Target, the ATP synthase epsilon chain of Brucella abortus: MAQAFQFELVSPERLLLSAQVTEVVIPGSEGYLTALAGHSPLMTTIMPGVVSVKLADGKTDSYVVFGGFADITPQGCTVLAESATHVDDIDPADIQHRIDHARKVLEDASSNEHRTKAEIFLHQLMTLQGAILPA

Starting binder: MEELLSELTEYAEEDPDLGERLMDIFKKIRDYFKENPDGDDDENEKFIKSIKKDFKEELEDFKKANQ

Predicted starting complex, target first:
């Protein structure tokens, strides 16, 4: 049996999930990562993408996030989202508005470092849009 | 609020101490909603305003320290 651990998904305006889970998949700054019980301590920024969980009862659930942090410890994992929405509630127009805004941020970037970060962020939003919307 | 957090998140990538302070604020959010699952809209709005203030102060403090 997979070992359960506490997972919490928090945004500034609400607690979206607080449950025992056996697996969490997170869109980290270096790519998607998987957290299991006993994972070494890690704090990472979150890119636009999907947070997926496997609940202790065997069900899976998914949330769309648009940035934030993850705090992973051997005892639990907390995703601290700037904005998060359950996958069933996502509005395609909101994703498009976020893409439009990210393009503007890229256009206004003042340094090569800012431009590179903005390009990566925009790319992750576009990948997310493609993953959620039918082709 | 989201724009404020986006700016802080970018800074926190390169400043672990800021990252930890932001984590502390998010833990306050988590604890509030765990302890107040049936809180009314007025109480929640006051709390969220206090949280926004906390994030603004962190941004201001970060910018001052890096002048």
């Amino acid at each position: 049996m997979a070992q359960a651990f506490q997972f919490e998904l928090v945004s500034p305006e609400r607690l979206l999930l607080s449950a025992q889970v056996t697996e969490v998949v997170i869109p980290g700054s270096e790519g998607y990562l998987t957290a299991l019980a006993g994972h070494s301590p890690l704090m990472t920024t979150i890119m636009p993408g999907v947070v997926s969980v496997k609940l202790a009862d065997g069900k899976t659930d998914s949330y769309v996030v648009f940035g934030g942090f993850a705090d992973i410890t051997p005892q639990g994992c907390t995703v601290l989202a700037e904005s998060a929405t359950h996958v069933d509630d996502i509005d395609p127009a909101d994703i498009q508005h976020r893409i439009d805004h990210a393009r503007k941020v890229l256009e206004d970037a003042s340094s090569n470092e800012h431009r590179t970060k903005a390009e990566i962020f925009l790319h992750q939003l576009m990948t997310l849009q493609g993953a959620i919307l039918p082709a | 609020m989201e724009e404020l957090l986006s700016e802080l998140t970018e800074y926190a990538e390169e400043d672990p101490d800021l990252g930890e302070r932001l984590m502390d604020i998010f833990k306050k959010i988590r604890d509030y909603f765990k302890e107040n699952p049936d809180g009314d809209d007025d109480e929640n709005e006051k709390f969220i305003k206090s949280i926004k203030k906390d994030f603004k102060e962190e941004l201001e403090d970060f910018k001052k320290a890096n002048q």

All structures and binding effects described here were predicted by a model, not measured in experiments.

With T9→R + E10→M + G19→M, the binder was predicted to bind slightly more tightly, and the edits were kept. R9 replaced threonine's hydrogen bond to target E82 with a salt bridge. In helix 2, M19 reached the target's hydrophobic M43 and F69, where glycine had only grazed M43, while M10 just brushed target K117. No single edit could be credited.

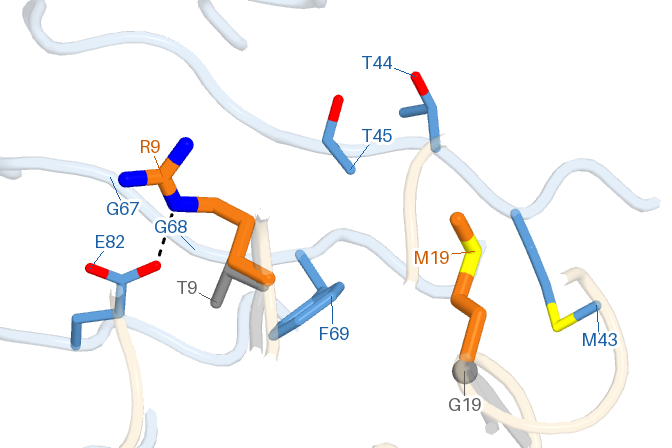
T9→R and G19→M near target M43, F69 and E82, with old side chains gray, new ones orange and target residues blue. Throughout, dashed lines are the polar contacts of just the one model drawn; a bond that most other predictions lack is treated as absent in the text.

M1→W + M19→L + R30→K made binding far less likely, by the model, and was dropped. Previously, M1 had rested on target P12, M19 on target M43 and F69, and R30 had formed a salt bridge with target E8. The variant could not be placed reliably on the target, so there were no new contacts to explain the loss.

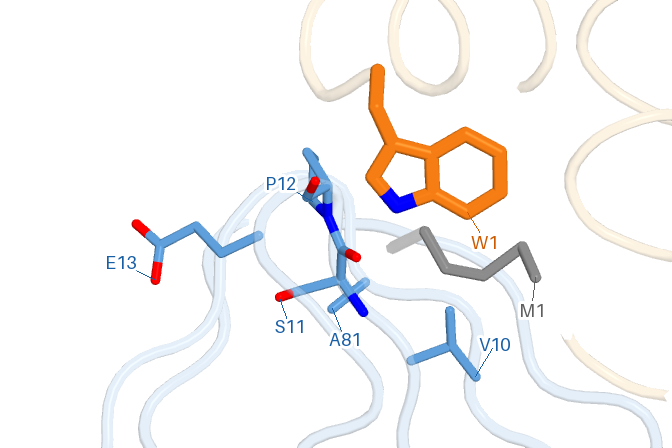
M1→W near target P12, with the old binder overlaid on the new pose.

E20→R + M23→I, both in helix 2, gave tighter predicted binding and became the best design so far. R20 reached target M43, whereas glutamate had made no lasting contact. I23 retained methionine's contacts with target M43, F69, D71 and L80. Swapping a negative charge for a positive one near target D71 may have helped, as may isoleucine's lower flexibility.

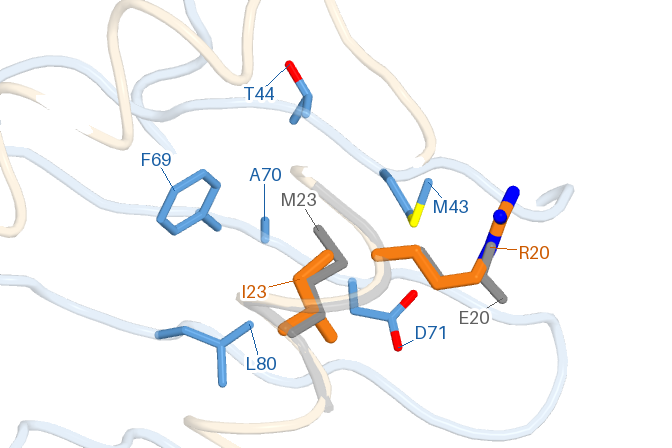
M23→I and E20→R beside target M43, F69, D71 and L80.

The variant S6→R + R9→I + L22→Y was predicted to bind more weakly and was set aside. I9 lost arginine's salt bridge to target E82 and its reach to target T45 and F121. R6 formed its own bridge to that glutamate, but sat near the target's positive R98, which may have offset the benefit. Y22 touched target F69, as leucine had.

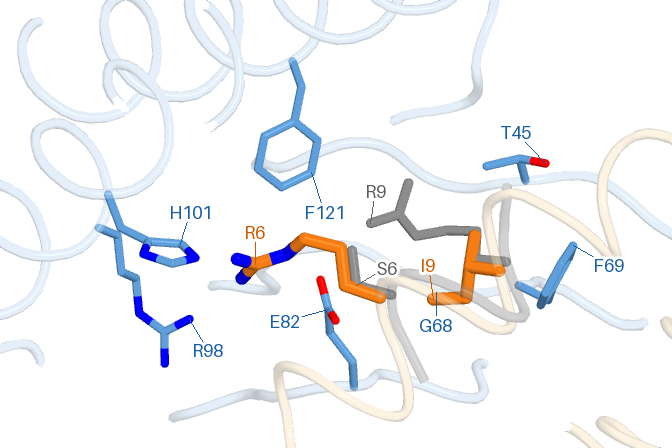
R9→I and S6→R among target F69, E82, R98 and F121.

R9→T + E13→Q + F26→M left predicted binding about the same and was not adopted. T9 hydrogen-bonded to target E82 and Q13 to target T45, perhaps making up for the lost salt bridge. In helix 2, M26 stayed against target F69 and L80 but traded target P12 and A81 for T78 and V79.

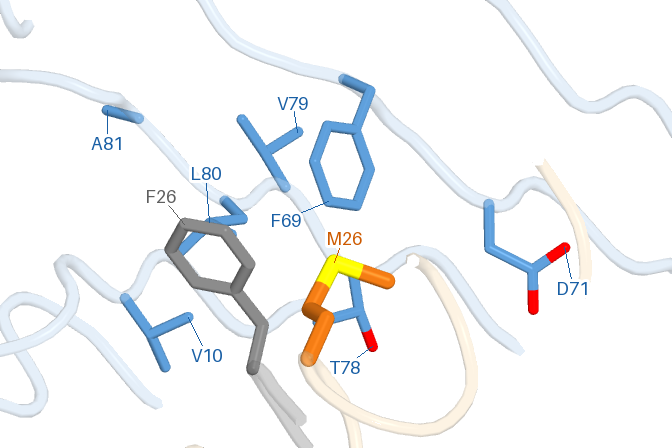
F26→M near target F69, T78, V79 and L80.

Next came F26→L + I48→L, which the model found about as likely to bind as the best design so far, so neither edit was kept. L26 touched target T78 and L80, giving up the ring's contacts with target P12, F69 and A81. From helix 3, L48 picked up target P12, possibly compensating.

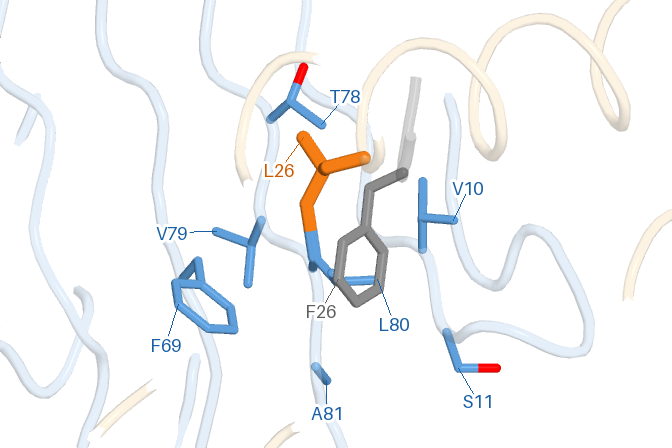
F26→L beside target F69, T78 and L80.

R9→I + I48→L weakened predicted binding and was discarded. I9 again lost the salt bridge to target E82, while L48 touched target E13 just as isoleucine had. Both variants containing I9 had now fared worse, suggesting that a branched, nonpolar side chain suited this spot beside a glutamate poorly, although the edit was not tested alone.

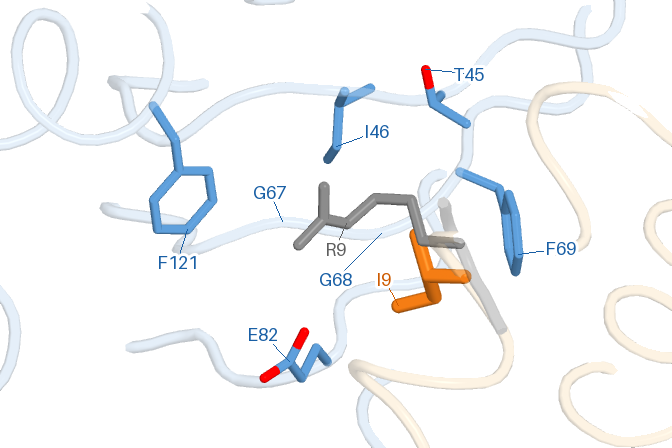
R9→I facing target T45, F69, E82 and F121.

For R9→A + E13→A + F26→Y, predicted binding was essentially unchanged, and the best design so far stood. The alanines gave up the salt bridge to target E82 and most of the contact with target T45. However, the Y26 hydroxyl bonded to the backbone of target A81, and binder R20 paired with target D71. These gains may have balanced the losses, so R9 was evidently not indispensable.

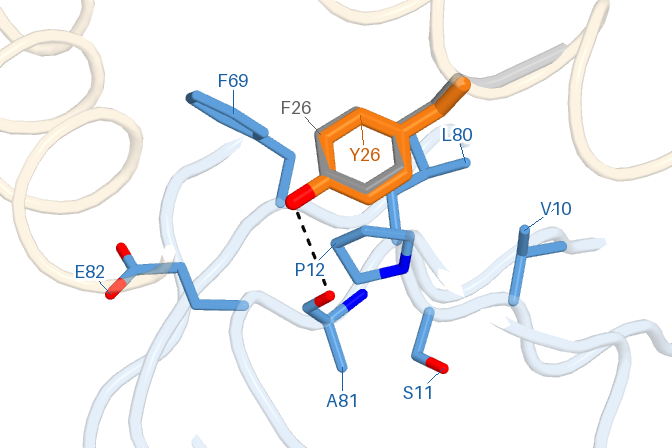
F26→Y near target S11, F69, L80 and A81.

The single edit F33→Y was predicted to tighten binding and was carried forward. This helix 2 phenylalanine had leaned against target E13 and R14. Tyrosine kept those contacts and added hydrogen bonds to the backbone of target P12 and E13. Loops often leave backbone groups free to bond, and since the hydroxyl was the only chemical difference, satisfying them was the likely source of the gain.

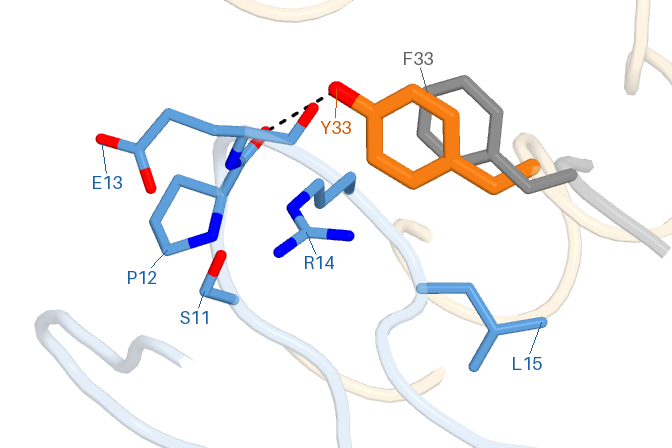
F33→Y at target P12, E13 and R14.

With M19→W + I23→Y + I29→V, the binder was far less likely to bind, by the model, and the edits were dropped. W19 and V29 kept their predecessors' partners, and Y23 left target F69 but hydrogen-bonded to target D71. In helix 1, though, R9 lost target T45 and G68, and M10 lost target H114. The larger rings may have displaced that helix, but the contacts did not fully explain so large a drop.

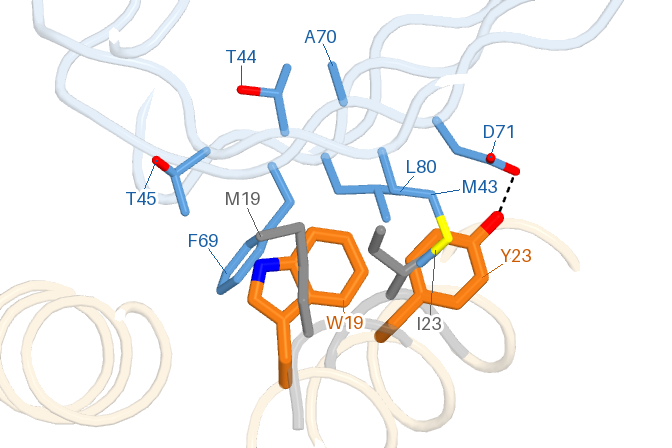
I23→Y and M19→W against target M43, F69, D71 and L80.

E14→D + Y32→W became the best design so far, with slightly tighter predicted binding. The shorter D14 in helix 1 formed a salt bridge with target K117, though it remained close to the like-charged target E113. Binder position 32 made no lasting target contact with either ring. The bridge was a plausible cause, but an indirect effect of W32 could not be excluded.

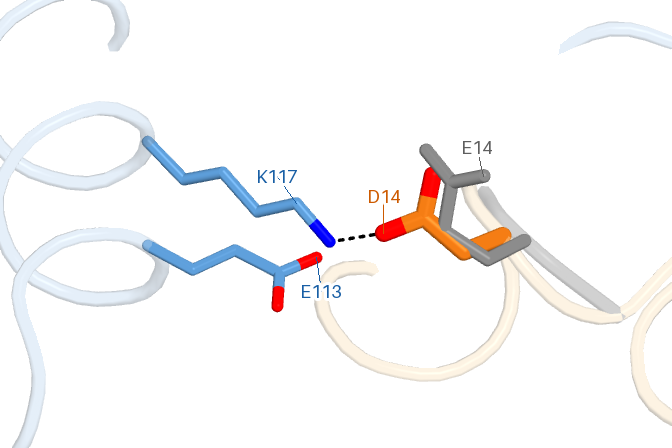
E14→D near target E113 and K117.

On its own, F26→M was predicted to weaken binding, so phenylalanine stayed. The ring had spanned target V10, S11, P12, F69, L80 and A81, of which methionine kept only F69 and L80. Binder M19 and I23 also lost contact with target F69, suggesting that the flexible replacement loosened the surrounding hydrophobic cluster. Accompanying edits or the different background may have masked this cost earlier.

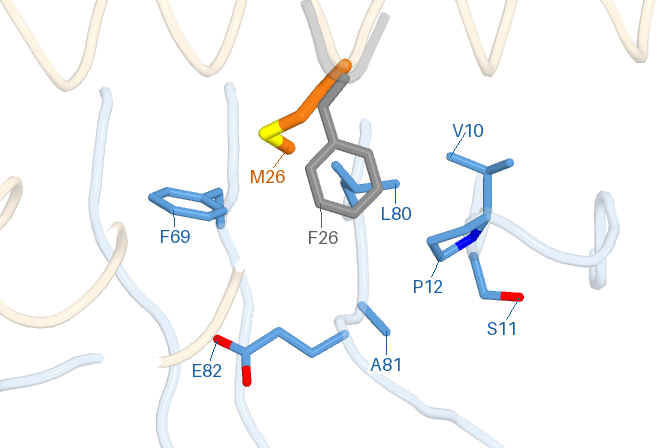
F26→M among target V10, P12, F69 and L80.

L18→F + G39→A + D42→G made binding slightly more likely, by the model, and was retained. These binder positions, in helix 2, a loop and helix 3 respectively, had no persistent target contact before or after. The contacts therefore offered no explanation, though a subtle change in the binder's own fold was possible.

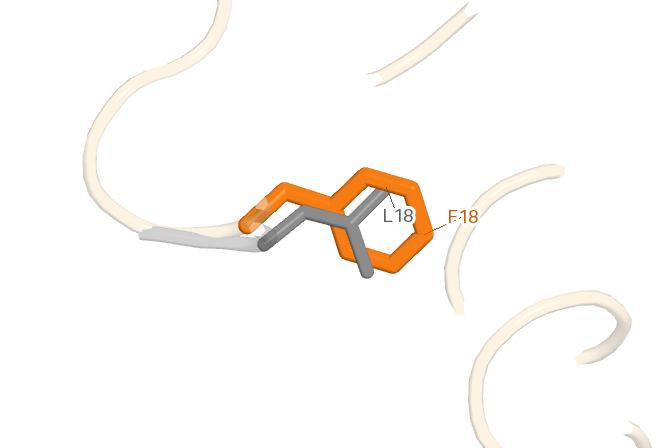
L18→F, with no target residue close enough to draw.

The combination L22→I + F26→L + F55→L was predicted to bind a little more tightly and was carried forward. I22 still met target F69, L26 kept only target F69 and L80, and position 55 stayed off the interface. Meanwhile, binder K27 gained target L80, and Y33 gained target V10. L26 had the same partners as the lone M26 edit, so leucine's shape or the accompanying edits may have made the difference.

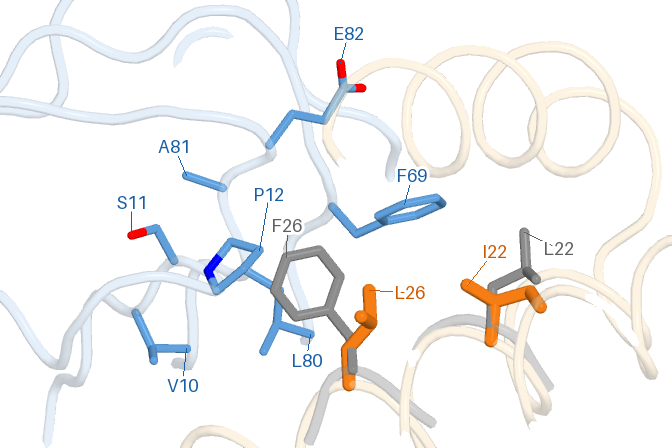
F26→L and L22→I near target P12, F69 and L80.

M10→F + E13→V + P16→E made no appreciable difference to predicted binding and was not kept. F10 added side-chain contact with target E113 and K117, V13 touched target K117 as well as T45, and E16 settled against target M43, which proline had only skimmed. Extra contact here brought no evident benefit.

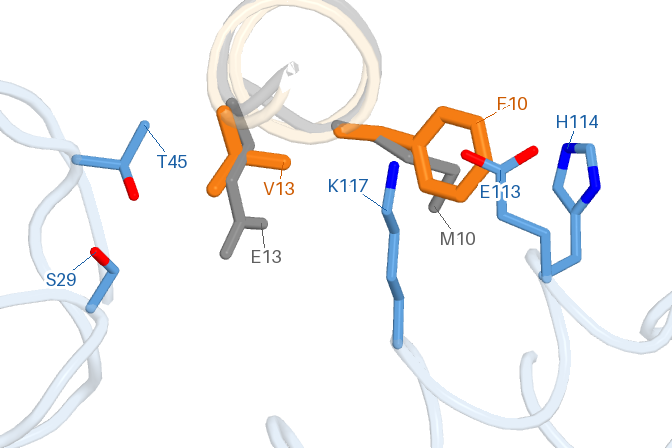
M10→F and E13→V beside target T45, E113, H114 and K117.

The best design overall, far more likely to bind than the starting binder by the model, was: MEELLSELRMYAEDDPDFMRRIIDILKKIRDWYKENPDADDGENEKFIKSIKKDLKEELEDFKKANQ

It carried T9→R + E10→M + E14→D + L18→F + G19→M + E20→R + L22→I + M23→I + F26→L + Y32→W + F33→Y + G39→A + D42→G + F55→L.

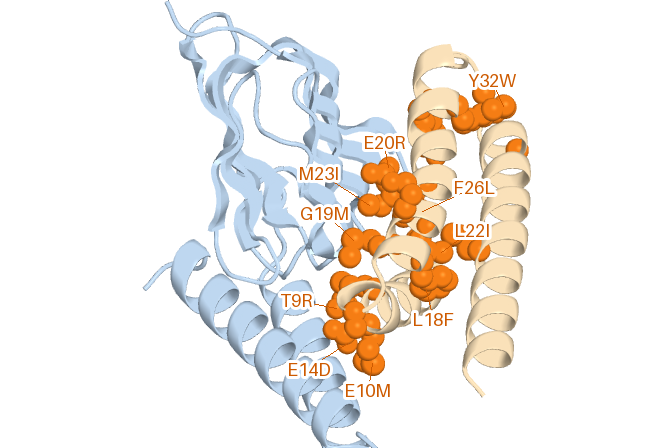
The final complex, with the target pale blue, the binder pale orange and side chains that differ from the start as orange spheres.

For this target, the predictions favored a hydrophobic face on binder helix 2, with M19, I22, I23 and L26 covering target M43, F69 and L80. Position 26 also accommodated phenylalanine or, alongside other edits, tyrosine. The clearest single gain came from binder Y33, which combined ring contact with hydrogen bonds to the backbone of target P12 and E13.

Around that core, the favored design matched charges: binder E2 with target R98, R9 with target E82, D14 with target K117, R20 and K27 with target D71, and R30 and K34 with target E8. None of these pairs was tested in isolation. The predictions argued against methionine at binder position 26 and, on the less direct evidence of combined edits, against isoleucine at 9, bulky aromatics at 19 and 23 together, and the set M1→W + M19→L + R30→K.